Designing an antibody against a Fervidicoccus fontis protein

The target is the phenylacetic acid degradation protein from Fervidicoccus fontis.

Target sequence: MSEAINKSEIREKIIEALKGVYDPEIPVNIYDLGLIYEIQVNDDMSVYIRMGLTTPFCPMVSSIVSVVEEEVEKKLSSLGFKKVYVDIDISKPWSAKMITKEGREQLKSIYGYDIVEEMIKREEEMMSSEKT

Starting antibody Fv, numbered sequentially along each chain: VH: DVQLQESGPSLVKPSQTLSLTCSVTGDSVADYYWSWIRKFPGNRLEYMGYVYNPESYYYNPSLKSRISITRDTSKNQYYLDLNSVTTEDTATYYCANGWGDYWGQGTLVTVSA VL: DIVLTQSPATLSVTPGNSVSLSCRASQSVRTQIHWYQQKSHESPRLLIKAVSILESGIPSRFSGSGSGTDFTLSINSVETEDFGMYFCQQRNYFSVTFGGGTKLEIK

All structures and outcomes here are computed predictions, and none has been checked by experiment.

The first trial is VH W99H, in CDR-H3. The tryptophan rests against target Phe57 and Ile90 and hydrogen bonds to the backbone of target Ile88. Predicted affinity falls, so the starting design remains the current lead. Histidine keeps only the Ile90 contact, probably because its smaller ring cannot span the same surface.

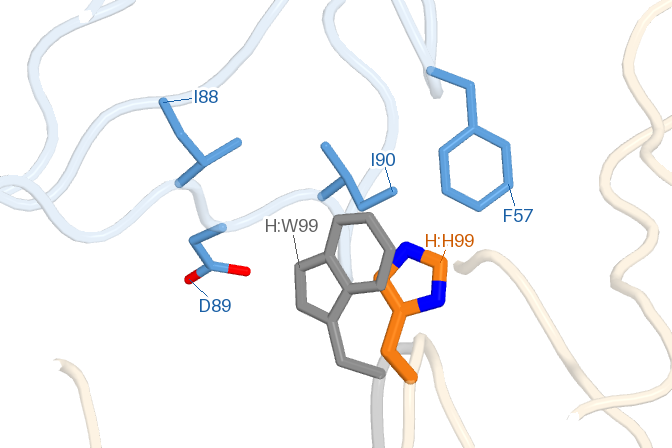
VH W99H beside target Phe57, Ile88, Asp89 and Ile90, with the old side chain gray, the new one orange and target residues blue. Only one of the repeated predictions is pictured each time, with dashes for its possible hydrogen bonds; the text counts only contacts that most of the models share.

Next, VH W99N + VL V96Y replaces the same tryptophan along with a CDR-L3 valine that touches target Phe57. The pair outperforms the start in silico and becomes the current lead. VH Asn99 hydrogen bonds to target Asp89 and the backbone of Ile90 and Ser91, while VL Tyr96 meets target Ile90. VL Lys49 also gains a salt bridge to target Asp87. The new residues may divide the polar and hydrophobic work between them, but neither can be credited alone.

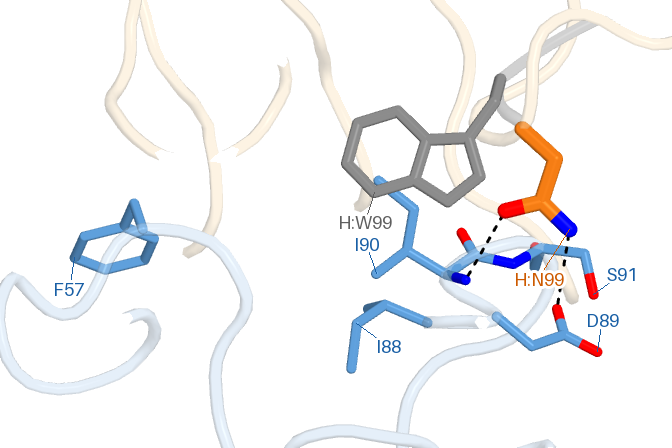
VH W99N with target Phe57 and Ile88 through Ser91.

VL R30H changes a CDR-L1 arginine that, in the current lead, lies against a target helix and hydrogen bonds to its Ser66. Predicted affinity increases, and the change is kept. Histidine hydrogen bonds to target Ser62 and Glu69 and nestles against Val65 and Ser66. A compact polar ring seems to fit this helix face better than a long, flexible chain.

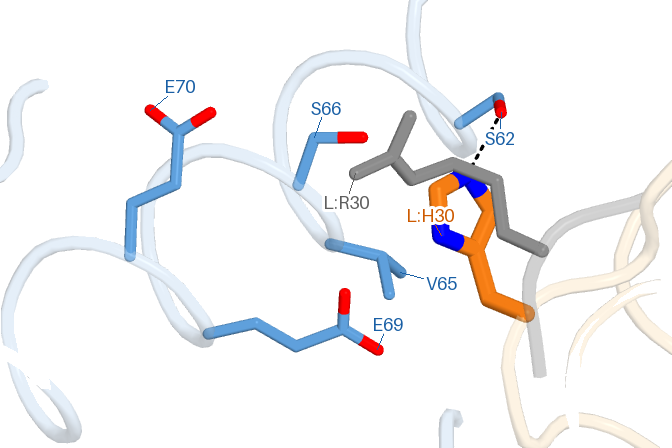
VL R30H with target Ser62, Val65, Ser66 and Glu69.

VH N99D alters the asparagine that bonds to target Asp89 and the Ile90 backbone. Predicted affinity drops sharply, and asparagine stays. Both hydrogen bonds disappear. Aspartate has nearly the same shape, but it lacks the amide's hydrogen bond donor and puts a negative charge beside target Asp89, a likely source of repulsion.

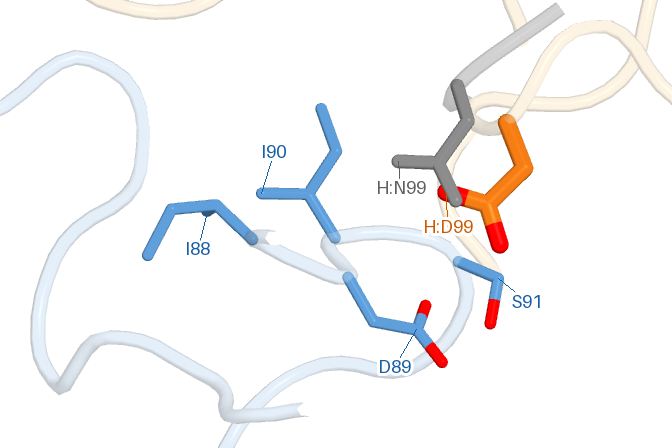
VH N99D with target Ile88 through Ser91.

In CDR-L2, VL I53V shortens an isoleucine that leans on target Tyr48. Predicted affinity is essentially unchanged, and the current lead stands. Valine reaches the same ring, so the extra carbon appears to add little.

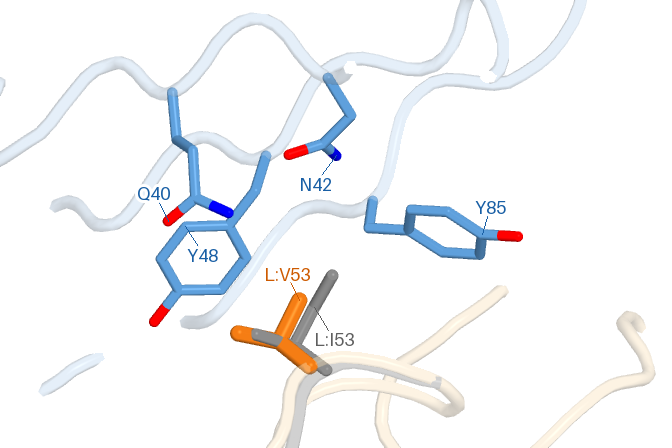
VL I53V with target Gln40, Asn42, Tyr48 and Tyr85.

The next trial is VH Y52R + VH N99Y. The CDR-H2 tyrosine touches target Pro93, and the asparagine holds the target loop at Asp89 and Ile90. This variant underperforms in silico and is set aside. VH Arg52 still meets the proline, while VH Tyr99 contacts target Arg50, Asp87 and Asp89, hydrogen bonding to Asp87. Losing the asparagine's bonds to the loop may be the cost, though the arginine could also contribute.

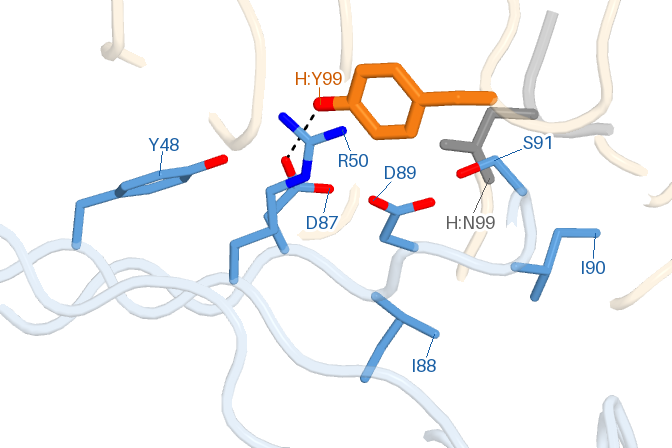
VH N99Y with target Tyr48, Arg50 and Asp87 through Ser91.

VL T31W replaces a CDR-L1 threonine that sits against target Tyr85 and hydrogen bonds to the backbone of Val86, on a beta strand. Predicted affinity decreases steeply, so threonine is retained. Tryptophan contacts target Val65 and Glu69 instead, bonding to the glutamate, and VL His30 loses its hold on target Ser62 and Val65. The bulky ring apparently gives up the strand and crowds its neighbor on the helix.

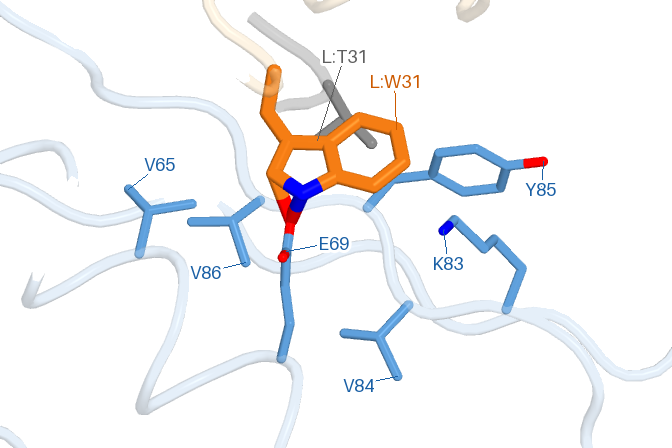
VL T31W with target Val65, Glu69, Tyr85 and Val86.

VL N92L, in CDR-L3, removes an asparagine that touches and hydrogen bonds to target Ser62. Predicted affinity rises, making this the current lead. Leucine gives up the bond but covers target Val61 as well as Ser62. Burying that hydrophobic spot on the helix is plausibly worth more than the polar contact.

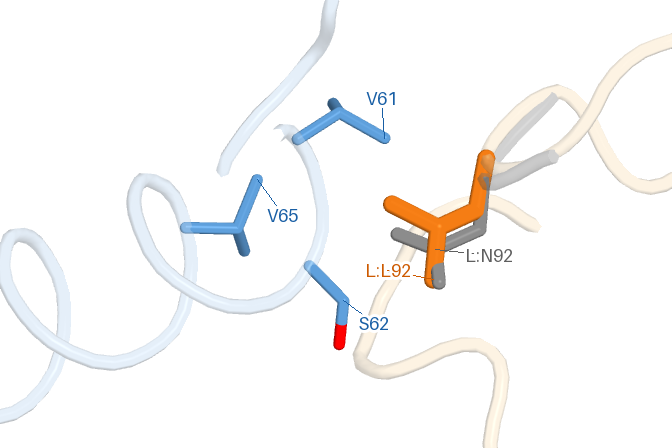
VL N92L with target Val61, Ser62 and Val65.

Next door, VL R91G strips away an arginine that formed a salt bridge with target Asp87 in the starting design but has no lasting target contact in the current lead. The variant underperforms badly in silico and is dropped. Glycine makes no stable contact either, while VH Asn99 loses its packing against target Ile90 and VL Ala50 slips off target Tyr48. Direct contacts don't explain so large a loss; the arginine may support the surrounding loops, or glycine may make CDR-L3 too flexible.

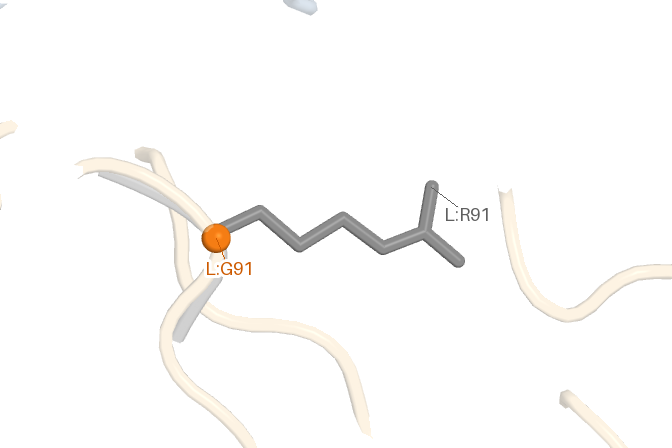
The site of VL R91G, with no target residue near enough to be drawn.

VH Y32S + VH G98I changes a CDR-H1 tyrosine lying along target Lys92 and a CDR-H3 glycine that just grazes target Ile90. Predicted affinity falls a long way, and neither change is kept. VH Ile98 does press against target Ile90, but VH Ser32 only brushes target Ser91 and Pro93. VH Tyr33 and VH Asn99 also lose their hydrogen bonds to the backbone of that target loop. Removing the ring, adding bulk, or both may have unseated it.

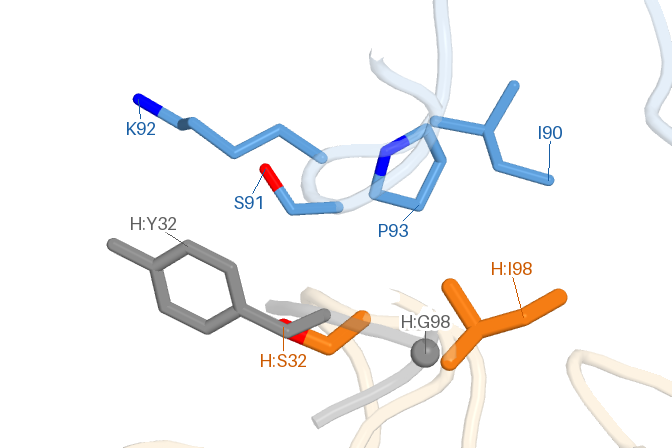
VH Y32S + VH G98I with target Ile90 through Pro93.

VL S52A trims a CDR-L2 serine next to target Tyr85. Predicted affinity holds about level, and the serine stays. Alanine makes the same contact, suggesting that the hydroxyl matters little.

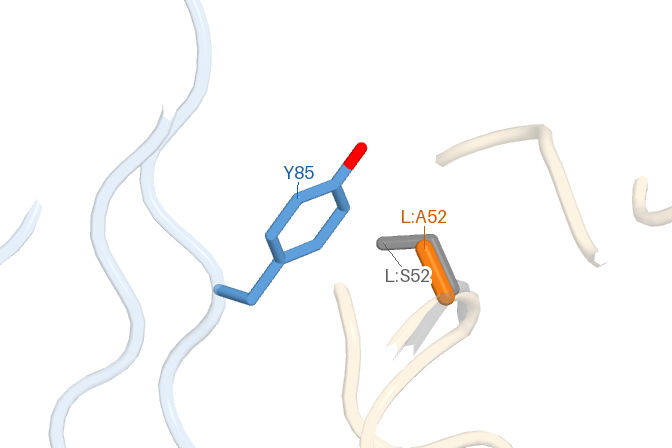
VL S52A with target Tyr85.

VH Y50E + VL Y96S exchanges two tyrosines, the first touching target Pro56 and both touching target Ile90. A large decrease in predicted affinity follows, leaving the current lead in place. VH Glu50 contacts target Phe57 instead, and VL Ser96 has no persistent partner. This hydrophobic patch is probably poorly served by an acid and a small polar residue, though their shares of the loss are unknown.

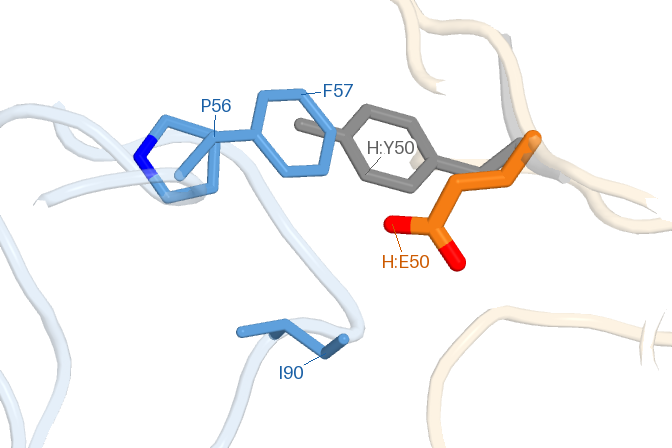
VH Y50E with target Pro56, Phe57 and Ile90.

VL T31V + VL Q32I takes on two CDR-L1 residues that hydrogen bond to the target's backbone, the threonine at Val86 and the glutamine at Val86 and Ile88. Predicted affinity decreases markedly, so both originals remain. VL Val31 loses steady contact, and VL Ile32 lies against target Tyr85 and Val86 without those bonds. Exposed backbone along a strand needs polar partners, which hydrocarbon side chains cannot supply, and that is the likely problem.

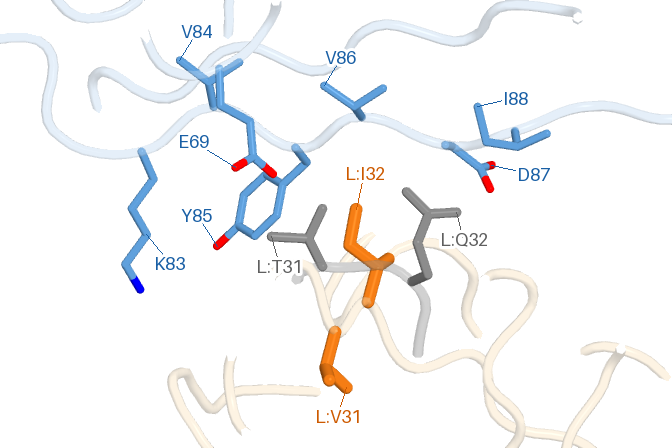
VL T31V + VL Q32I with target Tyr85 through Ile88.

In VH Y58F + VH G98T, the CDR-H2 tyrosine sits against target Phe57, and the glycine is again the one skimming target Ile90. The pair underperforms in silico and is not carried forward. VH Phe58 keeps its contact, VH Thr98 meets target Ile90, and VH Asp27 gains a salt bridge to target Lys92. However, VH Tyr33 loses its backbone bond to target Ser91, and VH Asn99 its bond to target Asp89. The resemblance to the isoleucine variant suggests that VH position 98 has little room, although it was never changed alone.

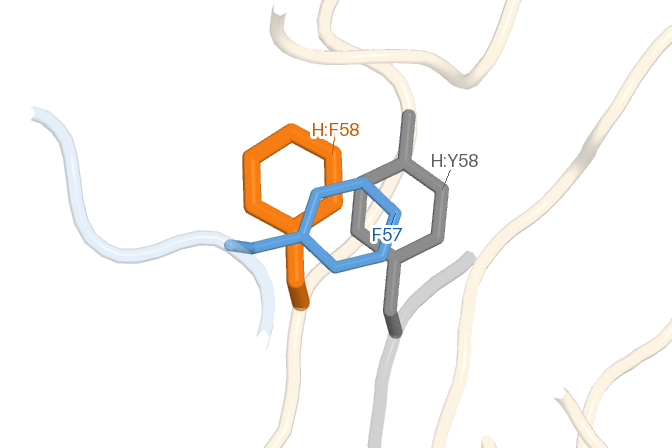
VH Y58F with target Phe57.

VH P54H replaces a CDR-H2 proline that makes only glancing contact with target Glu130. Predicted affinity hardly moves, and the proline stays. Histidine is just as loosely engaged, as might be expected at the rim of an interface.

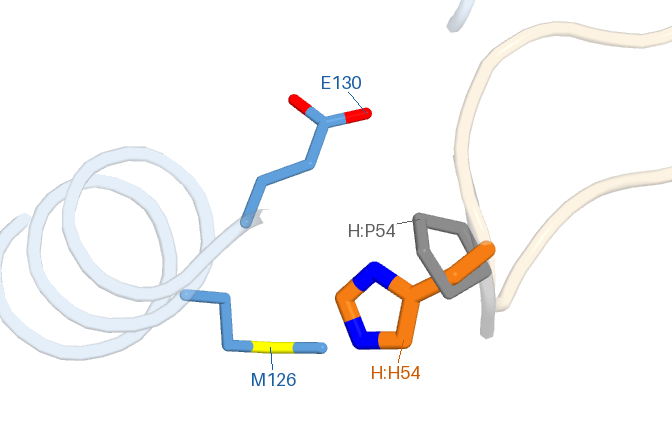
VH P54H with target Met126 and Glu130.

The best design overall carries VH W99N + VL R30H + VL N92L + VL V96Y. It far outperforms the start in silico, and its interface is predicted with confidence.

Final sequence: VH: DVQLQESGPSLVKPSQTLSLTCSVTGDSVADYYWSWIRKFPGNRLEYMGYVYNPESYYYNPSLKSRISITRDTSKNQYYLDLNSVTTEDTATYYCANGNGDYWGQGTLVTVSA VL: DIVLTQSPATLSVTPGNSVSLSCRASQSVHTQIHWYQQKSHESPRLLIKAVSILESGIPSRFSGSGSGTDFTLSINSVETEDFGMYFCQQRLYFSYTFGGGTKLEIK

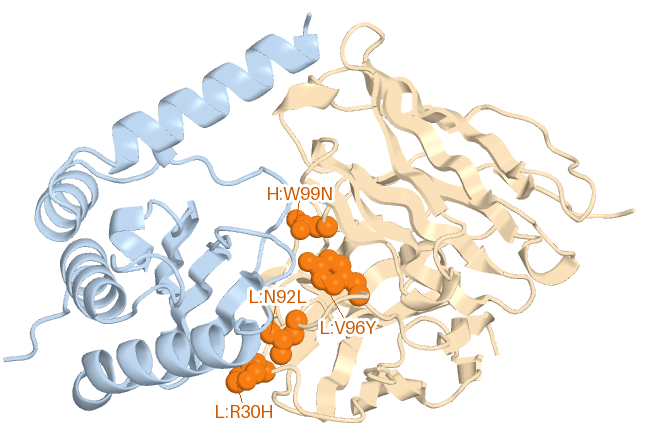
The final complex, with the target pale blue, the binder pale orange and the side chains that differ from the start as orange spheres.

The predictions favor a binder that follows the target's strand and loop from Tyr85 to Pro93 with well-placed hydrogen bonds. VL Thr31 and VL Gln32 supply small or flexible polar side chains for the strand's backbone, VH Tyr33 pairs backbone to backbone with target Ser91, and VH Asn99 offers a neutral amide to target Asp89. Around these, the models favor aromatic cover: VH Tyr50, VL Phe94 and VL Tyr96 over the patch formed by target Pro56, Phe57 and Ile90, and VH Tyr32 along target Lys92. On the target helix, they prefer a compact polar ring at VL position 30 for Ser62, Ser66 and Glu69, and a hydrophobic side chain at VL position 92 for Val61.

The predictions argue against an acid at VH position 99, bulk at VL position 31, purely hydrophobic residues facing the strand's backbone, and stripping the rings from the hydrophobic patch. VL Arg91 is worth keeping despite its lack of steady contact, and probably VH Gly98 too. VL positions 52 and 53 and VH position 54 tolerate the changes tried, with no predicted gain.